# Side-chain changes in a nanobody against a Hymenobacter STAS/SEC14 protein

The target is a STAS/SEC14 domain-containing protein from Hymenobacter, and the sequence used here may be just one domain of it. The site is a mostly helical surface that mixes hydrophobic and polar side chains.

Target sequence: MSLPFTKEITYTSSALCNVVCHPDGYLRLDWKNARATSAEVRETYQQVAAALKRYGLRKILSIHDHRQPIPLDVQKWMTDEWIPSTVLATGWAYCAVVESHQPLTRLAVKAIISVSSQQLTFHYSSAVEEGIAWLRSHN

Starting nanobody (a VHH of 116 residues): EVQLVESGGGLVQAGGSLGLSCSASGLTFLTISMGWYRQAPGKQREFVARIFYFGLTQYADTVKGRFTISRDNAKNTVYLQMNSLKPEDTAVYYCSSEDEYDNRYWGQGTLVTVSS

Every structure and binding effect described here is computed, and none is measured. Residues are numbered sequentially along each chain, without an antibody numbering scheme. Each mutant is compared with the parent, meaning the best design so far. All changes are in the nanobody, whose three binding loops are CDR1, CDR2 and CDR3.

## M34→S

Problem: What happens when M34, in CDR1, becomes a small, polar serine?

Solution: Predicted affinity is much lower. M34 has no lasting contact with the target, yet the mutant cannot be placed on it reliably. This position usually faces the core of a nanobody, so methionine may support the loop from beneath.

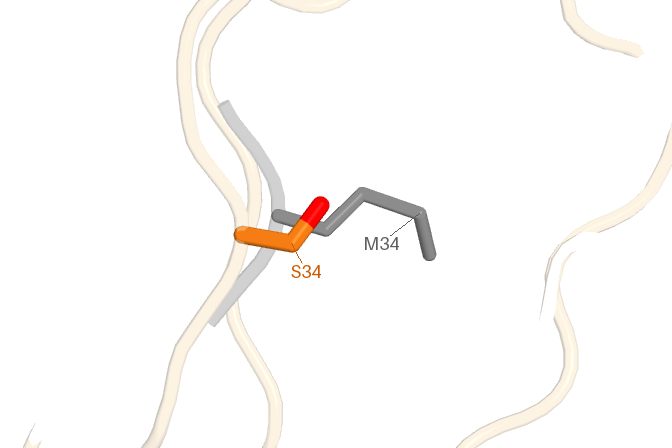
M34→S, with no target residue near enough to draw; close-ups show the old side chain in gray, the new in orange and target residues in blue. In every panel, a dashed line is a polar contact in that particular model; a bond that most other predictions lack is treated as absent in the text.

## F54→W

Problem: How does the larger ring of tryptophan fare in place of F54, in CDR2?

Solution: The mutant has far lower predicted affinity. F54 lies against the target's L104 and A108, while W54 yields no dependable model of the complex. The double ring may be too bulky for this spot.

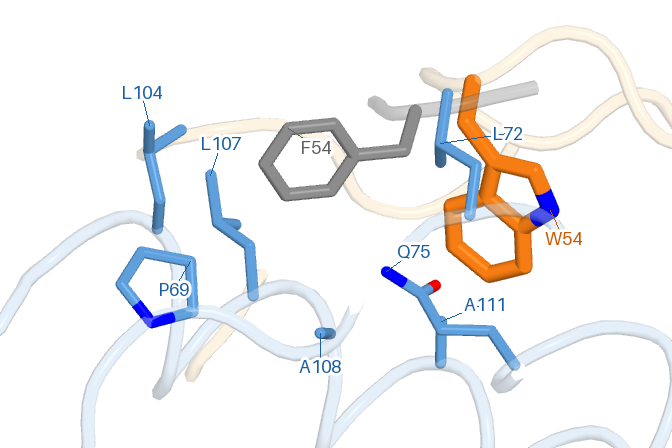
F54→W among target residues including L104, L107 and A108.

## I32→L and F54→R

Problem: What follows from pairing leucine at 32, in CDR1, with arginine at 54, in CDR2?

Solution: Predicted affinity is far lower. In the parent, I32 touches the target's L107 and K110, and F54 covers L104 and A108. The mutant has no clear binding position. A charge on that nonpolar patch is a plausible cause, but the two changes are not separated here.

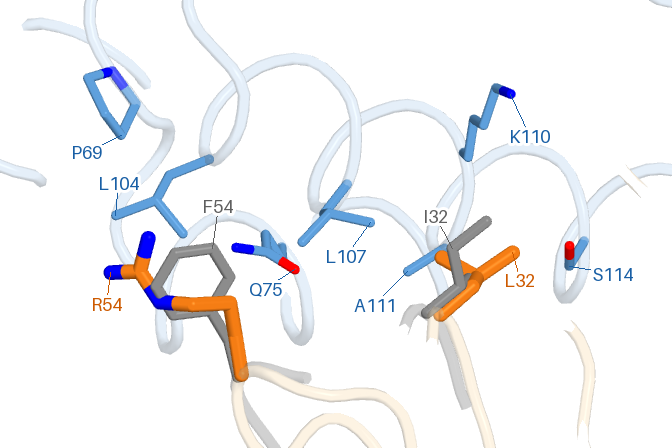
I32→L and F54→R near the target's L104, L107 and K110.

## T31→I

Problem: What is the effect of trading T31, in CDR1, for the greasier isoleucine?

Solution: Predicted affinity is higher, and this mutant becomes the parent. Neither side chain touches the target consistently, so contacts do not explain the gain. An effect on loop shape is possible.

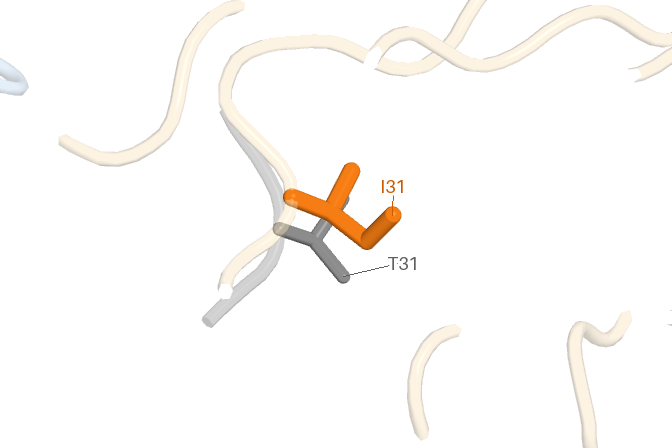
T31→I, with no target residue close enough to show.

## L30→N

Problem: How does asparagine, similar in size but polar, compare with L30 in CDR1?

Solution: It gives much lower predicted affinity. Both residues touch the target's L107, which suggests that chemistry is the issue. An amide pressed against leucine gives up water and gets no side-chain hydrogen bond in return.

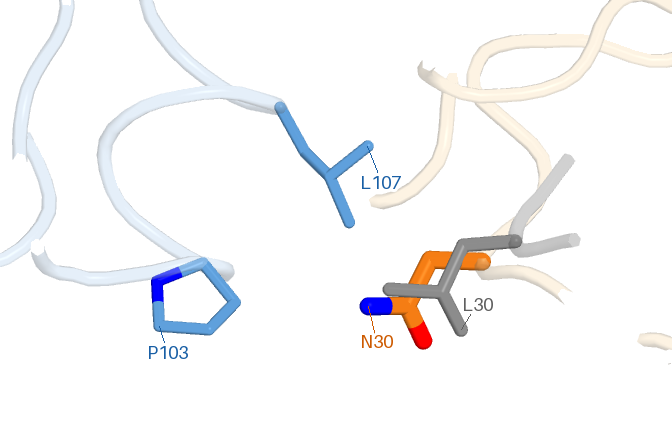
L30→N beside the target's P103 and L107.

## L56→T

Problem: What does a shorter, more polar threonine do at L56, in CDR2?

Solution: Predicted affinity ends up far lower. The parent's L56 reaches the target's Q75, K76, A111 and V115, bridging two helical stretches. With threonine the binding position is uncertain, perhaps because it cannot span that gap.

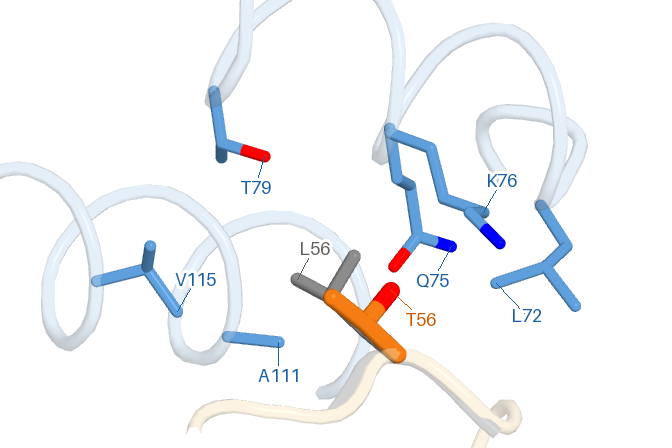
L56→T laid onto the parent's pose, near the target's Q75, K76, A111 and V115.

## L30→G

Problem: What if glycine removes the side chain of L30 altogether?

Solution: Predicted affinity is lower. Contact with the target's L107 dwindles to a graze, and the salt bridge from nanobody D102 to target K110 disappears. The setback is smaller than with asparagine, so an empty space here may cost less than a misplaced polar group.

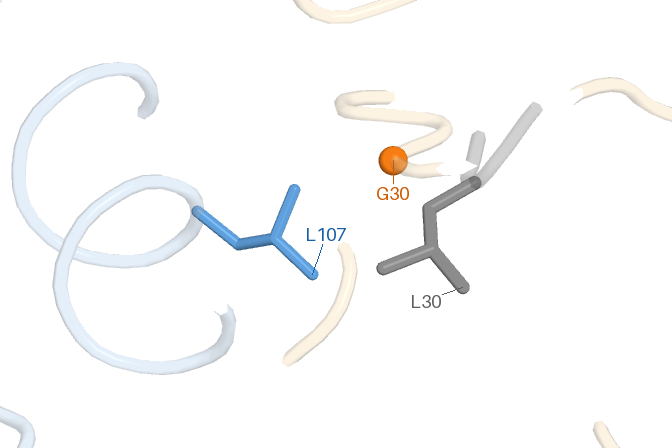
L30→G next to the target's L107.

## I32→G and L56→R

Problem: How does the nanobody respond to glycine at 32 together with arginine at 56?

Solution: Its predicted affinity is much lower. In this parent, I32 meets the target's K110, and L56 sits among Q75, K76, A111 and V115. No trustworthy complex emerges for the mutant. Glycine may loosen CDR1, arginine may clash with the charge of K76, or both.

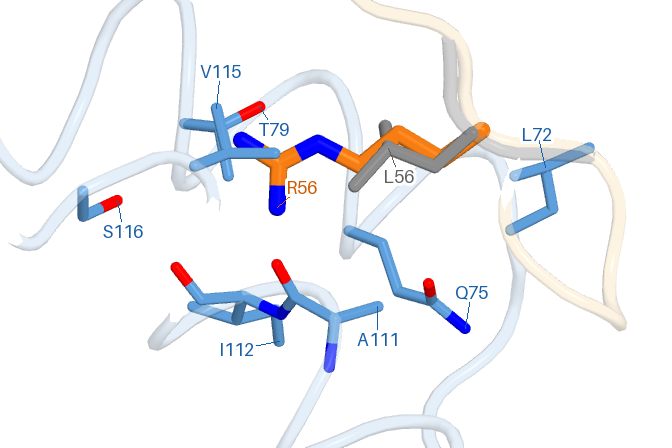
L56→R laid onto the parent's pose, near the target's Q75, T79, A111 and V115.

## F29→D and I32→P

Problem: What comes of putting an acidic aspartate at 29 and a rigid proline at 32, both in CDR1?

Solution: The pair gives higher predicted affinity and is carried forward in the new parent. Position 29 makes no regular target contact before or after. Position 32 switches from the target's K110 to L107, and the salt bridge between nanobody D102 and K110 is lost. Proline might stiffen the loop, but neither change can be credited alone.

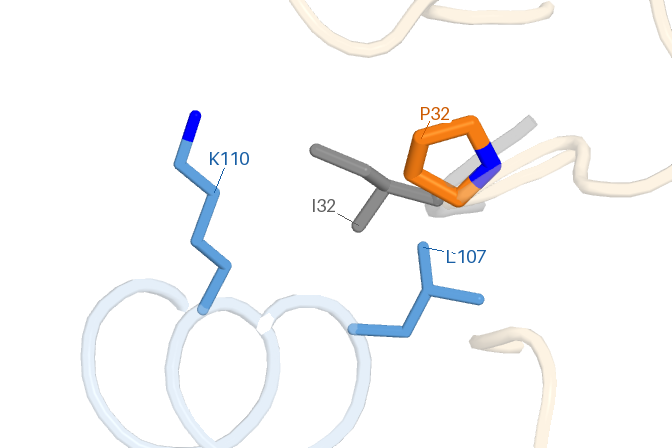
I32→P beside the target's L107 and K110.

## F52→I

Problem: How does a branched isoleucine serve in place of the ring of F52, in CDR2?

Solution: Much lower predicted affinity results. F52 spreads over the target's A111, S114 and V115, whereas the mutant finds no convincing placement. A broad, flat ring probably covers these small side chains better.

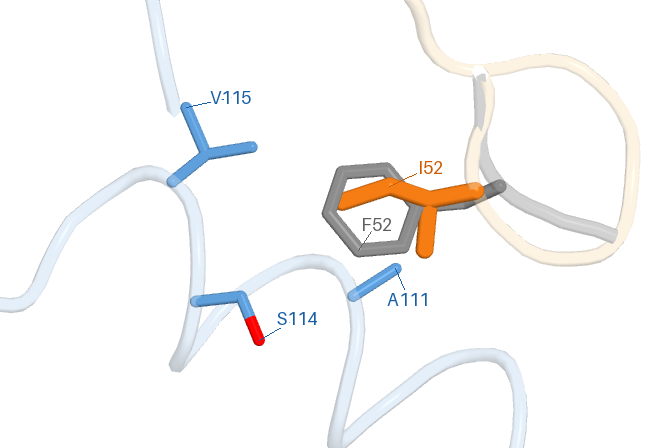
F52→I laid onto the parent's pose, facing the target's A111, S114 and V115.

## Y53→W

Problem: What happens when Y53, in CDR2, grows into tryptophan?

Solution: Predicted affinity is far lower. Tyrosine rests on the target's L104 and L107, and with tryptophan the modelled complex becomes unreliable. Being aromatic is apparently not enough, and ring shape or the hydroxyl may matter.

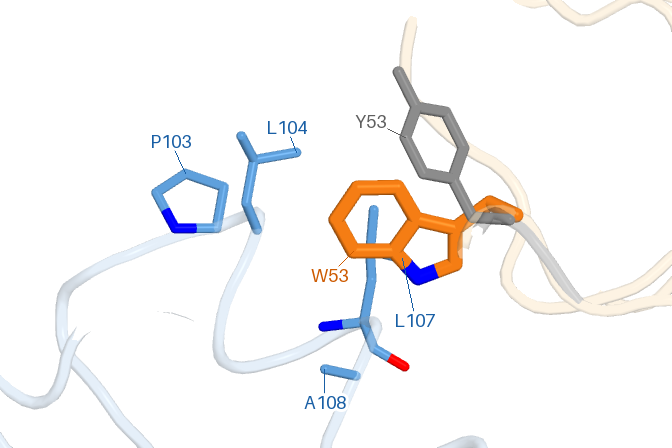
Y53→W laid onto the parent's pose, near the target's P103, L104, L107 and A108.

## Y53→G

Problem: And what if Y53 shrinks to glycine?

Solution: This mutant also has much lower predicted affinity. The ring that covers the target's L104 and L107 is gone, and the binding position is unresolved. Together, the two substitutions suggest a close fit around tyrosine.

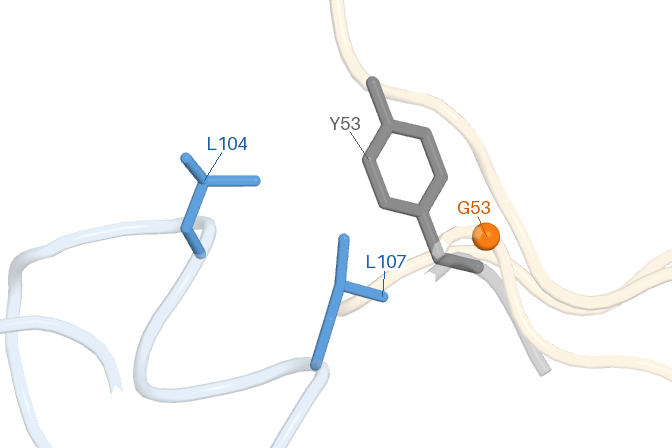
Y53→G opposite the target's L104 and L107.

## F52→L and L56→R

Problem: What is the result of combining leucine at 52 with arginine at 56?

Solution: Predicted affinity falls to a far lower level. The parent's F52 and L56 share the target's A111 and V115, and the mutant gives no credible bound arrangement. Both changes disturb the same hydrophobic patch, so either could be responsible.

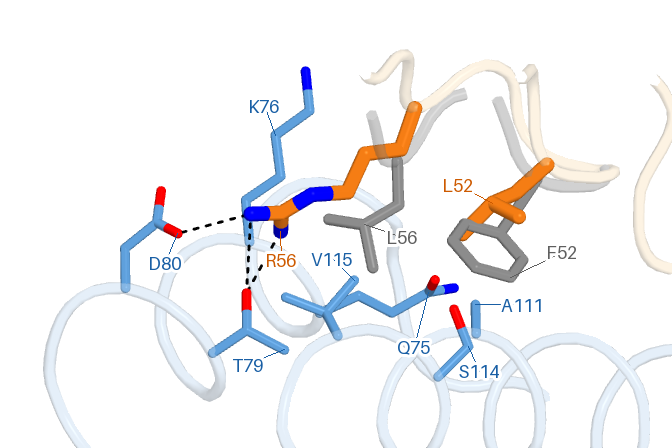
F52→L and L56→R near the target's Q75, K76, A111, S114 and V115.

## P32→L

Problem: How does leucine compare with the parent's proline at 32?

Solution: Leucine gives higher predicted affinity, making this mutant the parent. Proline touches only the target's L107. Leucine reaches both L107 and K110, probably using the lysine's hydrocarbon stem, and the salt bridge from nanobody D102 to K110 returns. This points toward F54→R as the trouble in the earlier pair, although the surrounding loop now differs.

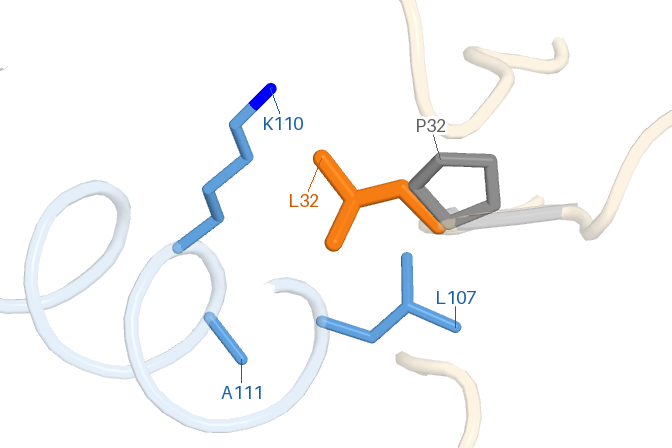
P32→L beside the target's L107, K110 and A111.

## T28→D and N103→K

Problem: What do two new charges bring, aspartate at 28 in CDR1 and lysine at 103 in CDR3?

Solution: Predicted affinity is about the same, and the parent stays. Neither position engages the target consistently, with the old residue or the new.

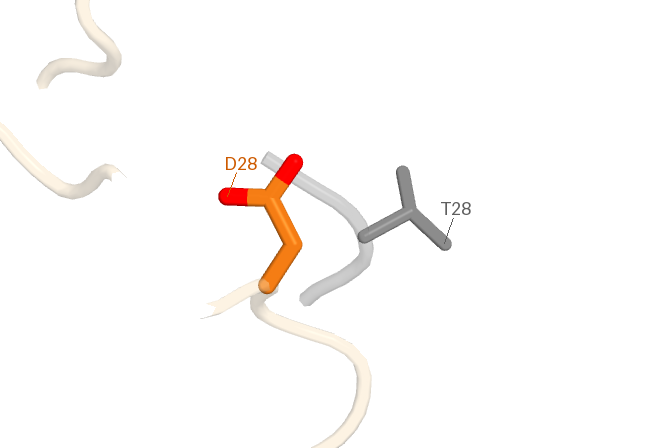
T28→D, with no target residue within drawing range.

## T28→D

Problem: What does aspartate at 28 do by itself?

Solution: It leaves predicted affinity essentially unchanged, so the parent is kept. Position 28 still has no stable target contact. The salt bridge from nanobody D102 to target K110 drops out, which suggests that it contributes little.

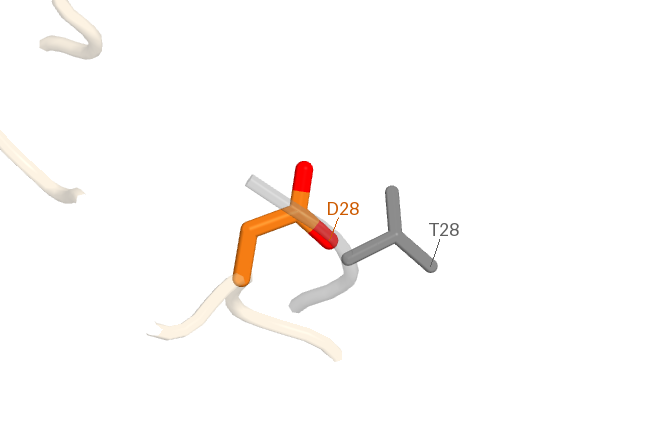
T28→D alone, again with no target residue near enough to draw.

## L32→V

Problem: What happens when L32 is shortened to valine?

Solution: Predicted affinity is much lower. Valine keeps contact with the target's K110 but misses L107, and nanobody D102 loses its salt bridge. Since proline and leucine both touch L107, valine's failure to reach it is a possible cause.

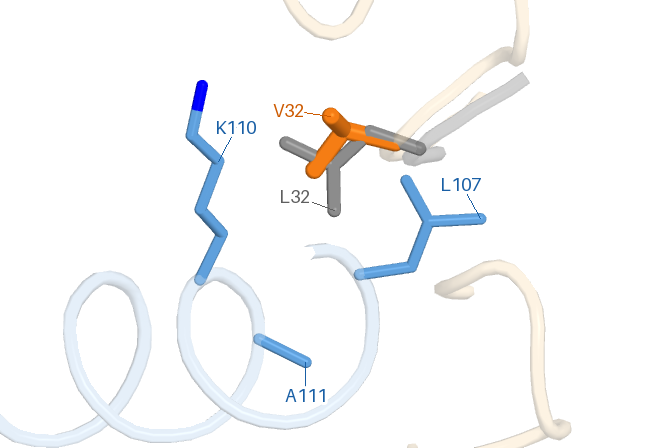
L32→V near the target's L107, K110 and A111.

## What this target wants from a binder

The best design overall is the P32→L mutant, which differs from the start by F29→D, T31→I and I32→L. Its predicted affinity is far higher than the starting nanobody's, and its interface is modelled with confidence.

Final sequence: EVQLVESGGGLVQAGGSLGLSCSASGLTDLILSMGWYRQAPGKQREFVARIFYFGLTQYADTVKGRFTISRDNAKNTVYLQMNSLKPEDTAVYYCSSEDEYDNRYWGQGTLVTVSS

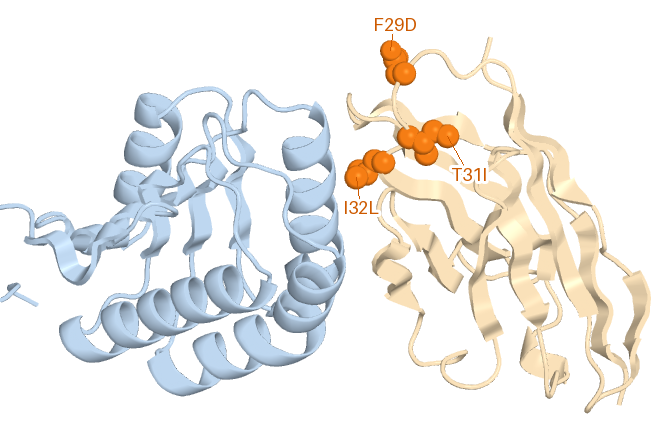
The whole final complex, with the target in pale blue, the nanobody in pale orange and side chains that differ from the start as orange spheres.

The predictions favor a closely fitted hydrophobic face centered on CDR2. They prefer phenylalanine at 52 over the target's A111, S114 and V115, and tyrosine at 53 over L104 and L107. Phenylalanine at 54 suits the target's P69, L104 and A108, and leucine at 56 links Q75 and K76 to A111 and V115.

In CDR1, they favor leucines at 30 and 32 against the target's L107, with L32 also reaching K110. Away from direct contact, isoleucine is preferred to threonine at 31, and methionine to serine at 34. D29 is compatible with the fit but is never tested alone.

Polar residues complete the modelled interface. Nanobody Q58 touches the target's V115, E100 forms a salt bridge with R106 and a backbone hydrogen bond with K110, and D102 pairs with K110. None of these three is varied, and the D102 bridge appears dispensable.

The predictions argue against tryptophan at 53 or 54, losing the ring at 52 or 53, asparagine or glycine at 30, valine at 32 and threonine at 56. Arginine at 54 or 56 also looks unfavorable, though it is seen only alongside other changes.